The target is a DUF370 domain-containing protein from Clostridia.

Target sequence: MALSEKYTSNWSYMYVHIGSDISVPAHWIIGIFDCDQITLSKESVRFIAEAEASNRLNWLTNRVPRSVVVTMDRVYFTPVTTATLRARCYGAKR

Starting binder sequence: PISLKELLKKFLEAALEFYKNNPGKFKEEKEIIDKDGVKYVFPFLIKREEQRKRIIKFIEEMLKEL

Predicted starting complex, target first:
Amino acid sequence: MALSEKYTSNWSYMYVHIGSDISVPAHWIIGIFDCDQITLSKESVRFIAEAEASNRLNWLTNRVPRSVVVTMDRVYFTPVTTATLRARCYGAKR
Amino acid sequence: PISLKELLKKFLEAALEFYKNNPGKFKEEKEIIDKDGVKYVFPFLIKREEQRKRIIKFIEEMLKEL
Repeated sequence: MALSEKYTSNWSYMYVHIGSDISVPAHWIIGIFDCDQITLSKESVRFIAEAEASNRLNWLTNRVPRSVVVTMDRVYFTPVTTATLRARCYGAKR
Repeated sequence: PISLKELLKKFLEAALEFYKNNPGKFKEEKEIIDKDGVKYVFPFLIKREEQRKRIIKFIEEMLKEL
């Protein structure tokens, strides 16, 4: 909900599907990184719980995520690989 | 081993530097691989200057919370 109001209805939005039924406007994406190097620790578990309480974290899969998508208002953990997300972002910039 | 919090903080610090130093109109993704092999992808820079400034502000706010 955060930023769409600042772009008028005559904007042509390009959306990127990032997993599950979630798509975000491409220009909301700050960056993407690979989850393959994350180790779950007590600090990570606490951080996830705090982020979920603040509604800044959105877990798009009940399995081990492959990518983290950082947007302007929240962080998404997705089963979609960084390679696939990059390809989708490339297509969206047209 | 790197925790999720530390990785996210490293990403946000790299993103802050990236967006502060690239005020132009980049039309391509940029890929940065840090010393630990973590790949950060900034998918495109067809962002307006207003959006770039808002991204910087958002990152600064997130870093204050971490």

All structures and binding outcomes here are computed predictions, not laboratory measurements.

## Mutant 1

Problem: The starting binder is the current lead. How does the loop edit p.Arg48Ile compare?

Solution: Binding is predicted to stay about the same. Neither arginine nor isoleucine keeps a stable contact with the target, which may explain why the charge is dispensable. Binder Lys27 loses its backbone hydrogen bond to target Lys93 at no evident cost.

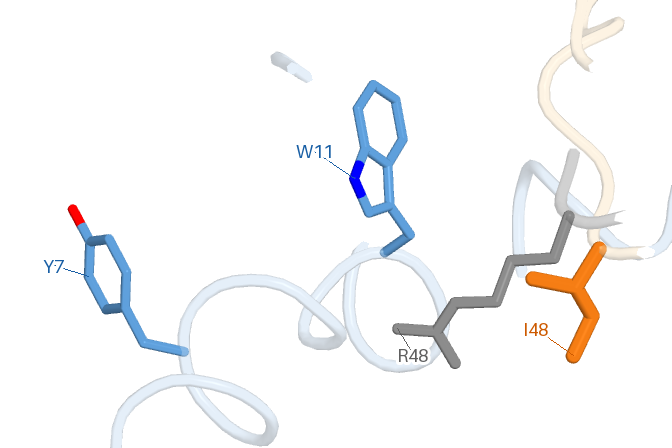
The p.Arg48Ile edit, with the old side chain gray, the new one orange, and target Tyr7 and Trp11 blue. Throughout, dashed lines are the polar contacts of just the one model drawn; the description keeps to bonds found in a majority of the models.

## Mutant 2

Problem: What does p.Gly37Leu do in the binder's second strand?

Solution: It is predicted to impair binding and is set aside. Glycine only grazes target Gln37, and the mutant cannot be placed reliably on the target. The backbone may need glycine's flexibility here, but the contacts do not settle this.

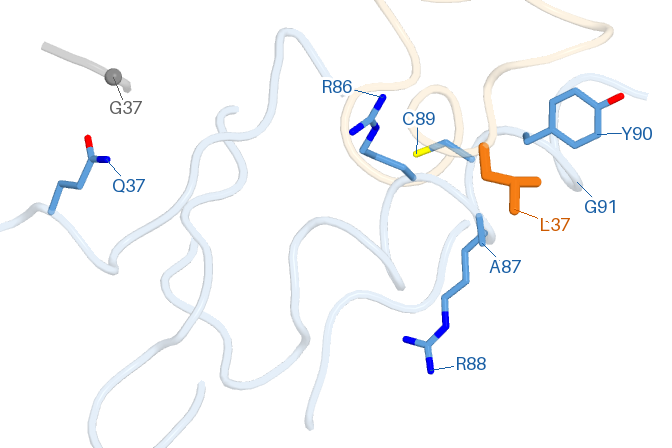
The p.Gly37Leu edit laid onto the earlier pose, with target Gln37 and Arg86 through Gly91.

## Mutant 3

Problem: How does p.Phe44Tyr/p.Arg54Glu, in a loop and the second helix, fare?

Solution: The pair is computed to be neutral, so the current lead stays. Phenylalanine rests against target Ala26 and Lys93, whereas tyrosine meets Trp11, Tyr90 and Lys93, perhaps an even trade. Binder position 54 only brushes target Met72 with either charge, and binder Ile55 loses contact with that methionine.

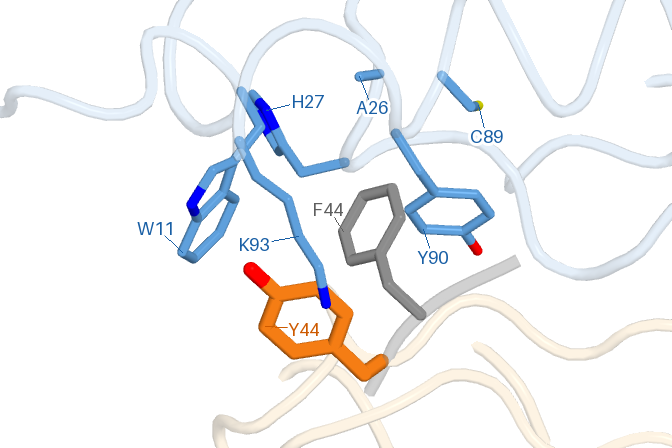
The p.Phe44Tyr edit with target Trp11, Ala26, Tyr90 and Lys93.

## Mutant 4

Problem: What follows from p.Ile55Trp in the second helix?

Solution: Affinity is expected to fall, and the edit is dropped. Isoleucine fits against hydrophobic target residues Ile30 and Met72, while tryptophan yields no dependable model of the complex. Its double ring is probably too bulky for this space.

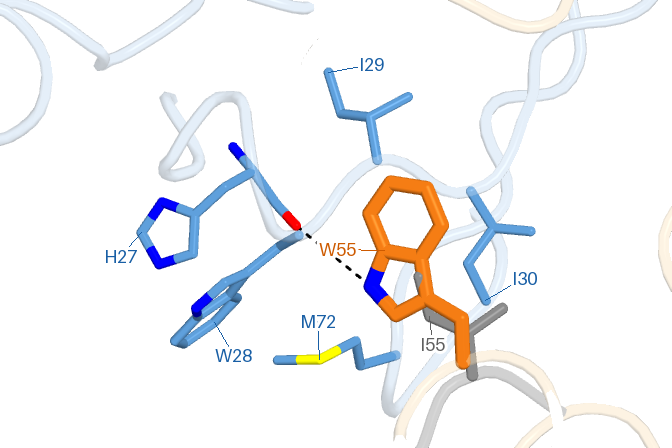
The p.Ile55Trp edit with target His27, Ile30 and Met72.

## Mutant 5

Problem: Does the loop edit p.Glu28Ile change anything?

Solution: Predicted binding is essentially unchanged, and the current lead stands. Glutamate merely skims target Lys93, and isoleucine finds no lasting partner, suggesting a peripheral position. Binder Phe44 gains contact with target Trp11, while binder Lys27 loses its hydrogen bond to target Lys93.

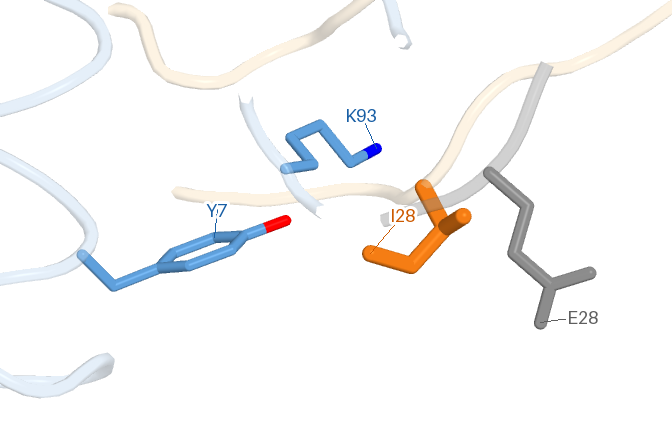
The p.Glu28Ile edit with target Tyr7 and Lys93.

## Mutant 6

Problem: What is the effect of the loop edits p.Glu29Lys/p.Phe44Trp?

Solution: Together they are computed to be unfavorable, and neither is kept. In the current lead, Glu29 forms a salt bridge with target Arg86, and Phe44 touches target Ala26 and Lys93. The mutant's placement is uncertain. Lysine could repel the arginine, or tryptophan could crowd the loop, but their effects cannot be separated.

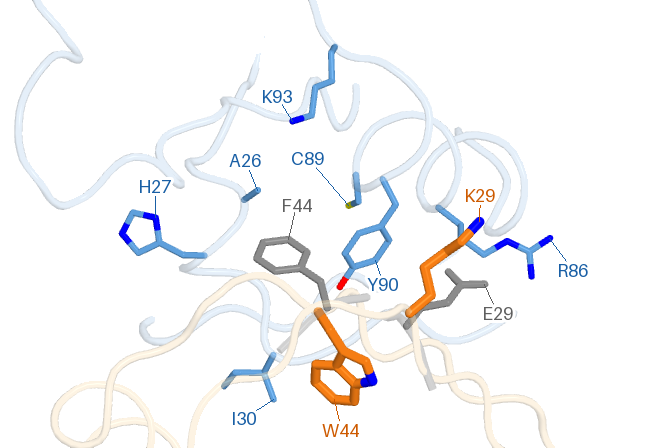
The p.Glu29Lys/p.Phe44Trp edits with target Ala26, Arg86 and Lys93.

## Mutant 7

Problem: Where does p.Val41Leu/p.Phe44Ile, in the second strand and following loop, rank?

Solution: It is expected to leave affinity about level and is not adopted. Leucine retains valine's backbone hydrogen bond to target Ile32 and contact with Arg86, and adds packing against Ile32. Binder Ile44 exchanges phenylalanine's packing for a backbone hydrogen bond to target Tyr90. Gains and losses may cancel.

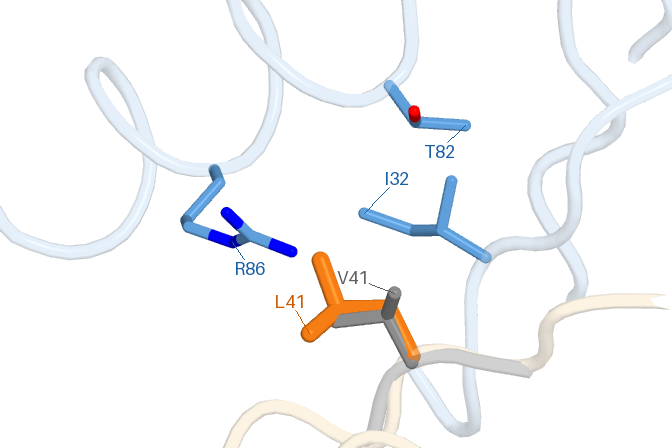
The p.Val41Leu edit with target Ile32, Thr82 and Arg86.

## Mutant 8

Problem: How does p.Glu31Trp in the first strand affect the design?

Solution: The edit is predicted to impair binding and is discarded. Glutamate forms a salt bridge with target Arg86 that tryptophan cannot make, and no reliable bound arrangement emerges. Either lost charge or added bulk could be responsible.

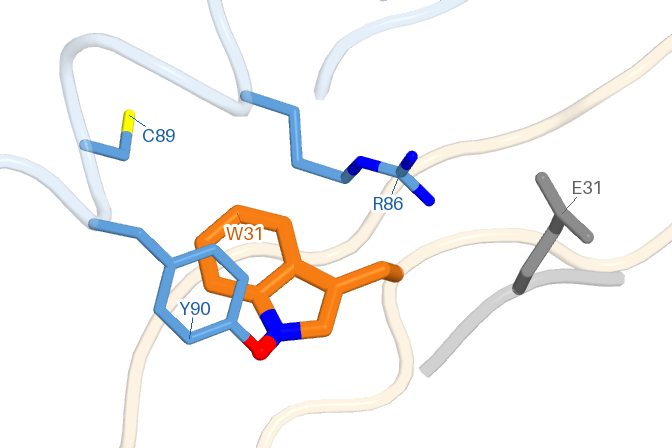
The p.Glu31Trp edit with target Arg86, Cys89 and Tyr90.

## Mutant 9

Problem: What about p.Glu31Gln at the same position?

Solution: This is also expected to reduce affinity, so glutamate stays. The complex is again uncertain. Glutamine is close to glutamate in size but uncharged, which suggests that the negative charge facing target Arg86 is what matters.

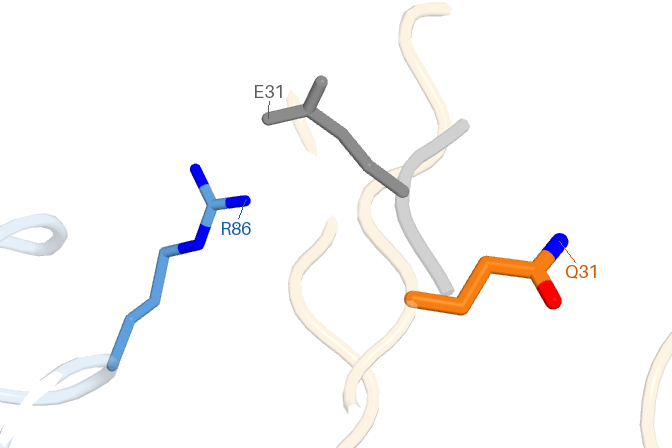
The p.Glu31Gln edit laid onto the earlier pose, with target Arg86.

## Mutant 10

Problem: What happens with the loop edit p.Phe44Gly?

Solution: It is predicted to improve binding greatly, and this mutant becomes the current lead. Glycine gives up phenylalanine's packing against target Ala26 and Lys93, only brushing the latter, but neighboring binder Leu45 now settles against target Ile29, Cys89 and Lys93. Binder Ile2 and Lys27 lose backbone hydrogen bonds to the target. Glycine plausibly lets the loop bend to seat the leucine, a freedom that tyrosine, tryptophan and isoleucine would not offer.

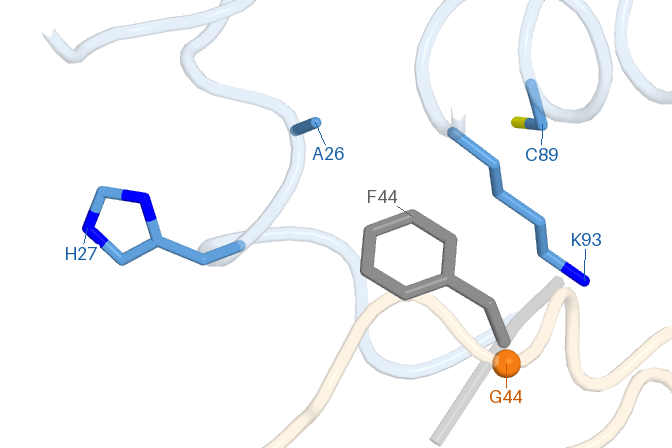
The p.Phe44Gly edit with target Ala26, His27, Cys89 and Lys93.

## Mutant 11

Problem: How does p.Leu7Ala/p.Val41Ile, in the first helix and second strand, compare?

Solution: The pair is computed to be favorable and joins Gly44 in the current lead. Alanine keeps leucine's contact with target Ile38 but loses Phe33. Isoleucine preserves valine's backbone bond to target Ile32 and contact with Arg86, and also reaches Thr82. Binder Val38 now meets target Phe33, while binder Ile2 and Lys39 gain backbone bonds to target Thr39 and Asp34, respectively. The strand may sit more snugly, though neither edit can be credited alone.

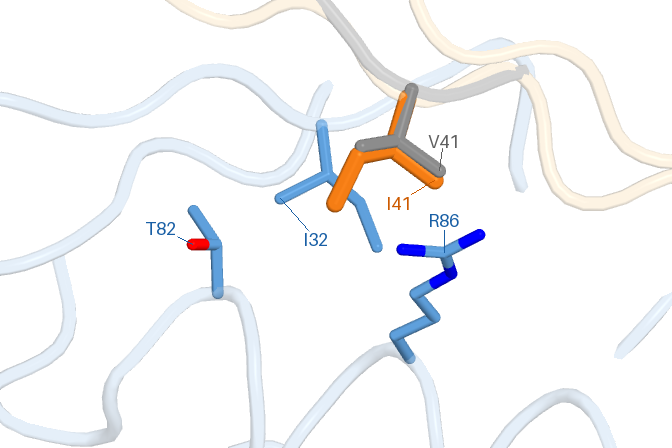
The p.Val41Ile edit with target Ile32, Thr82 and Arg86.

## Mutant 12

Problem: What does p.Ala7Val/p.Lys39Arg do in the same helix and strand?

Solution: Little change in affinity is expected, so the current lead remains. Valine adds target Phe33 to alanine's contact with Ile38, without evident benefit. Arginine keeps lysine's backbone pairing with target Asp34, although another hydrogen bond to that residue disappears. Such pairing probably depends little on which long, basic side chain is present.

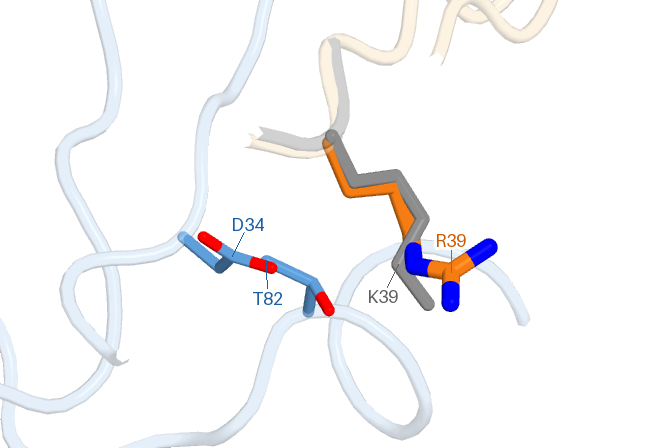
The p.Lys39Arg edit with target Asp34 and Thr82.

## Mutant 13

Problem: How does p.Glu29Gly/p.Ile41Thr, in a loop and the second strand, fare?

Solution: Impaired binding is predicted, and both edits are dropped. Glycine removes the salt bridge and packing with target Arg86, leaving a faint touch on Tyr90. The smaller, polar threonine holds the backbone bond to target Ile32 and contact with Arg86, but loses Thr82. A looser grip around the arginine is a plausible cause, to which either edit could contribute.

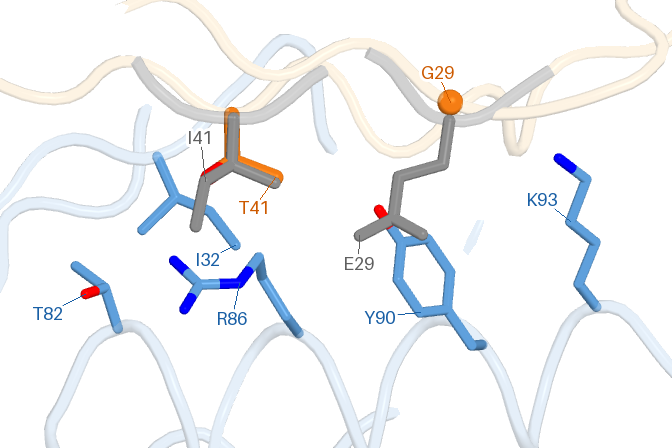
The p.Glu29Gly/p.Ile41Thr edits with target Ile32, Thr82, Arg86 and Tyr90.

## Mutant 14

Problem: What results from p.Leu4Pro/p.Pro43Ala, in the first helix and a loop?

Solution: The combination is computed to be strongly unfavorable and is rejected. Binder Leu4 nestles among target Ile38, Phe47, Ile48 and Phe77. Proline touches target Leu40 but loses Phe47, Ile48 and the backbone hydrogen bond to Ser44, consistent with its lack of an amide hydrogen. Binder Leu8 also parts from target Phe47. At position 43, alanine keeps target Ile29, loses Cys89 and gains a backbone bond to Ile30. Disturbed helix packing may dominate, but the edits are not tested separately.

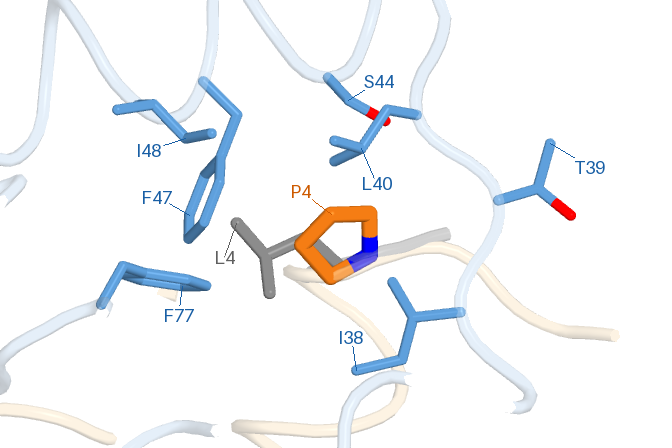
The p.Leu4Pro edit with target Ile38, Ser44, Phe47, Ile48 and Phe77.

## Mutant 15

Problem: What is the effect of the loop edit p.Pro43Trp?

Solution: It is expected to reduce affinity, so proline stays. Tryptophan keeps proline's contacts with target Ile29 and Cys89, adds Gly31, Ile32 and Arg86, and swaps a backbone bond to Lys93 for one to Ile30. However, binder Tyr19 loses its hydrogen bond to target Ile30, and binder Ile41 and Ile46 lose target Thr82 and His27, respectively. The large ring seems to gain contacts by displacing its neighbors.

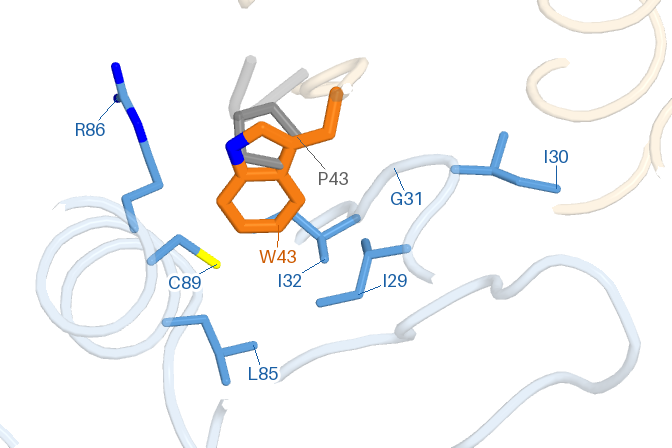
The p.Pro43Trp edit with target Ile29 through Ile32, Arg86 and Cys89.

## Mutant 16

Problem: Where does p.Ile2Met/p.Ile59Val, near the N-terminus and in the second helix, rank?

Solution: It is predicted to impair binding and is not carried forward. Binder Ile2 makes backbone bonds with target Gln37 and Thr39, whereas methionine keeps only the latter. Position 59 scarcely reaches target Ile30 either way. Binder Lys39 also loses its backbone pairing with target Asp34, so poorer backbone alignment may be the cause, though the responsible edit is unclear.

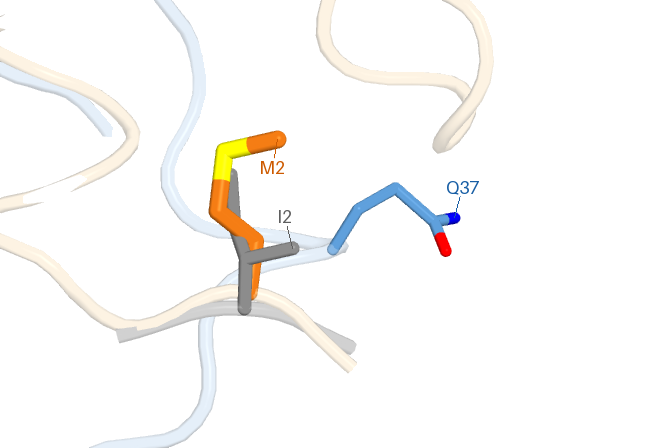
The p.Ile2Met edit with target Gln37.

## Mutant 17

Problem: What follows from p.Pro1Arg/p.Ala15Trp, at the N-terminus and in the first helix?

Solution: A large reduction in affinity is expected, and the current lead is retained. Proline lightly touches target Gln37 and Thr39, and alanine grazes target Ile30. The mutant has no trustworthy placement, so its contacts offer no explanation. Tryptophan may not fit where alanine sits, but arginine could also contribute.

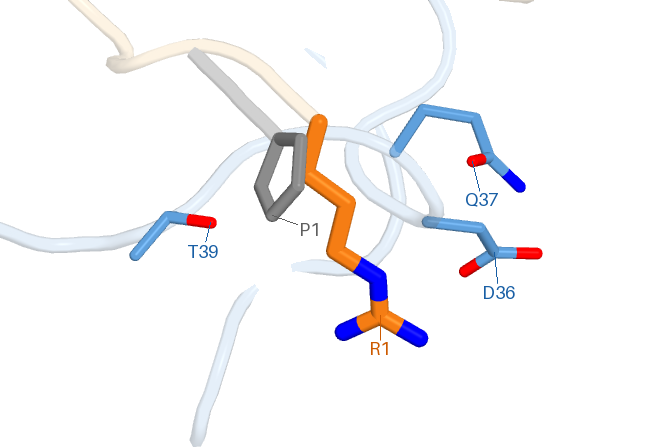
The p.Pro1Arg edit with target Asp36, Gln37 and Thr39.

## Mutant 18

Problem: What does p.Ile55Ala do in the second helix?

Solution: It is expected to enhance affinity and enters the current lead. Alanine keeps isoleucine's contact with target Ile30 but releases Met72, and binder Ile46 now lies against both. Binder Leu4 gains target Leu40, while binder Ile41 and Phe58 lose target Thr82 and Ile30, respectively. A small side chain probably makes room for the binder's loop, which also fits the unfavorable prediction for tryptophan here.

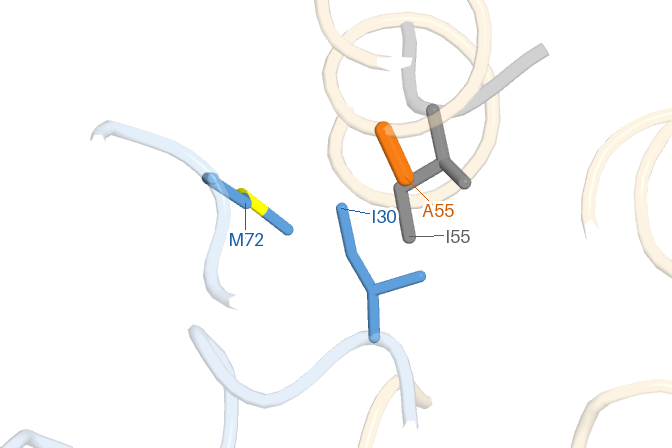
The p.Ile55Ala edit with target Ile30 and Met72.

## What the predictions favor

Mutant 18 ranks best overall. It carries p.Leu7Ala/p.Val41Ile/p.Phe44Gly/p.Ile55Ala and is predicted to bind far better than the starting design.

Final binder sequence: PISLKEALKKFLEAALEFYKNNPGKFKEEKEIIDKDGVKYIFPGLIKREEQRKRAIKFIEEMLKEL

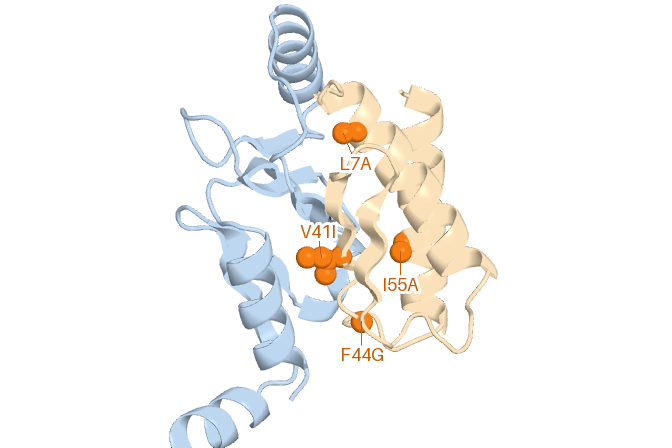
The final complex, with the target pale blue, the binder pale orange, and side chains that differ from the start as orange spheres.

The predictions favor a hydrophobic first helix, with binder Leu4, Leu8 and Phe11 covering the target surface around Phe33, Ile38, Phe47 and Phe77. Backbone hydrogen bonds join binder Ile2, Lys39 and Ile41 to target Thr39, Asp34 and Ile32, respectively, and binder Tyr19 bonds to the backbone of target Ile30. Acidic side chains suit binder positions 29 and 31, opposite target Arg86, with the clearest evidence at 31. Binder Phe58 against target Met72 and binder Glu65 against target Arg56 extend the modelled interface, though neither is varied.

Small residues are favored at binder positions 44 and 55, where glycine and alanine appear to let hydrophobic Leu45 and Ile46 reach target Ile29, Ile30, Met72 and Cys89. Alanine at 7 and isoleucine at 41 are favored as a pair.

In the binder, the predictions argue against tryptophan at 43 or 55, leucine at 37, and removing the charge at 31. Proline at 4, tryptophan at 15 and the other edits from unfavorable pairs also warrant caution, although their individual effects are unresolved.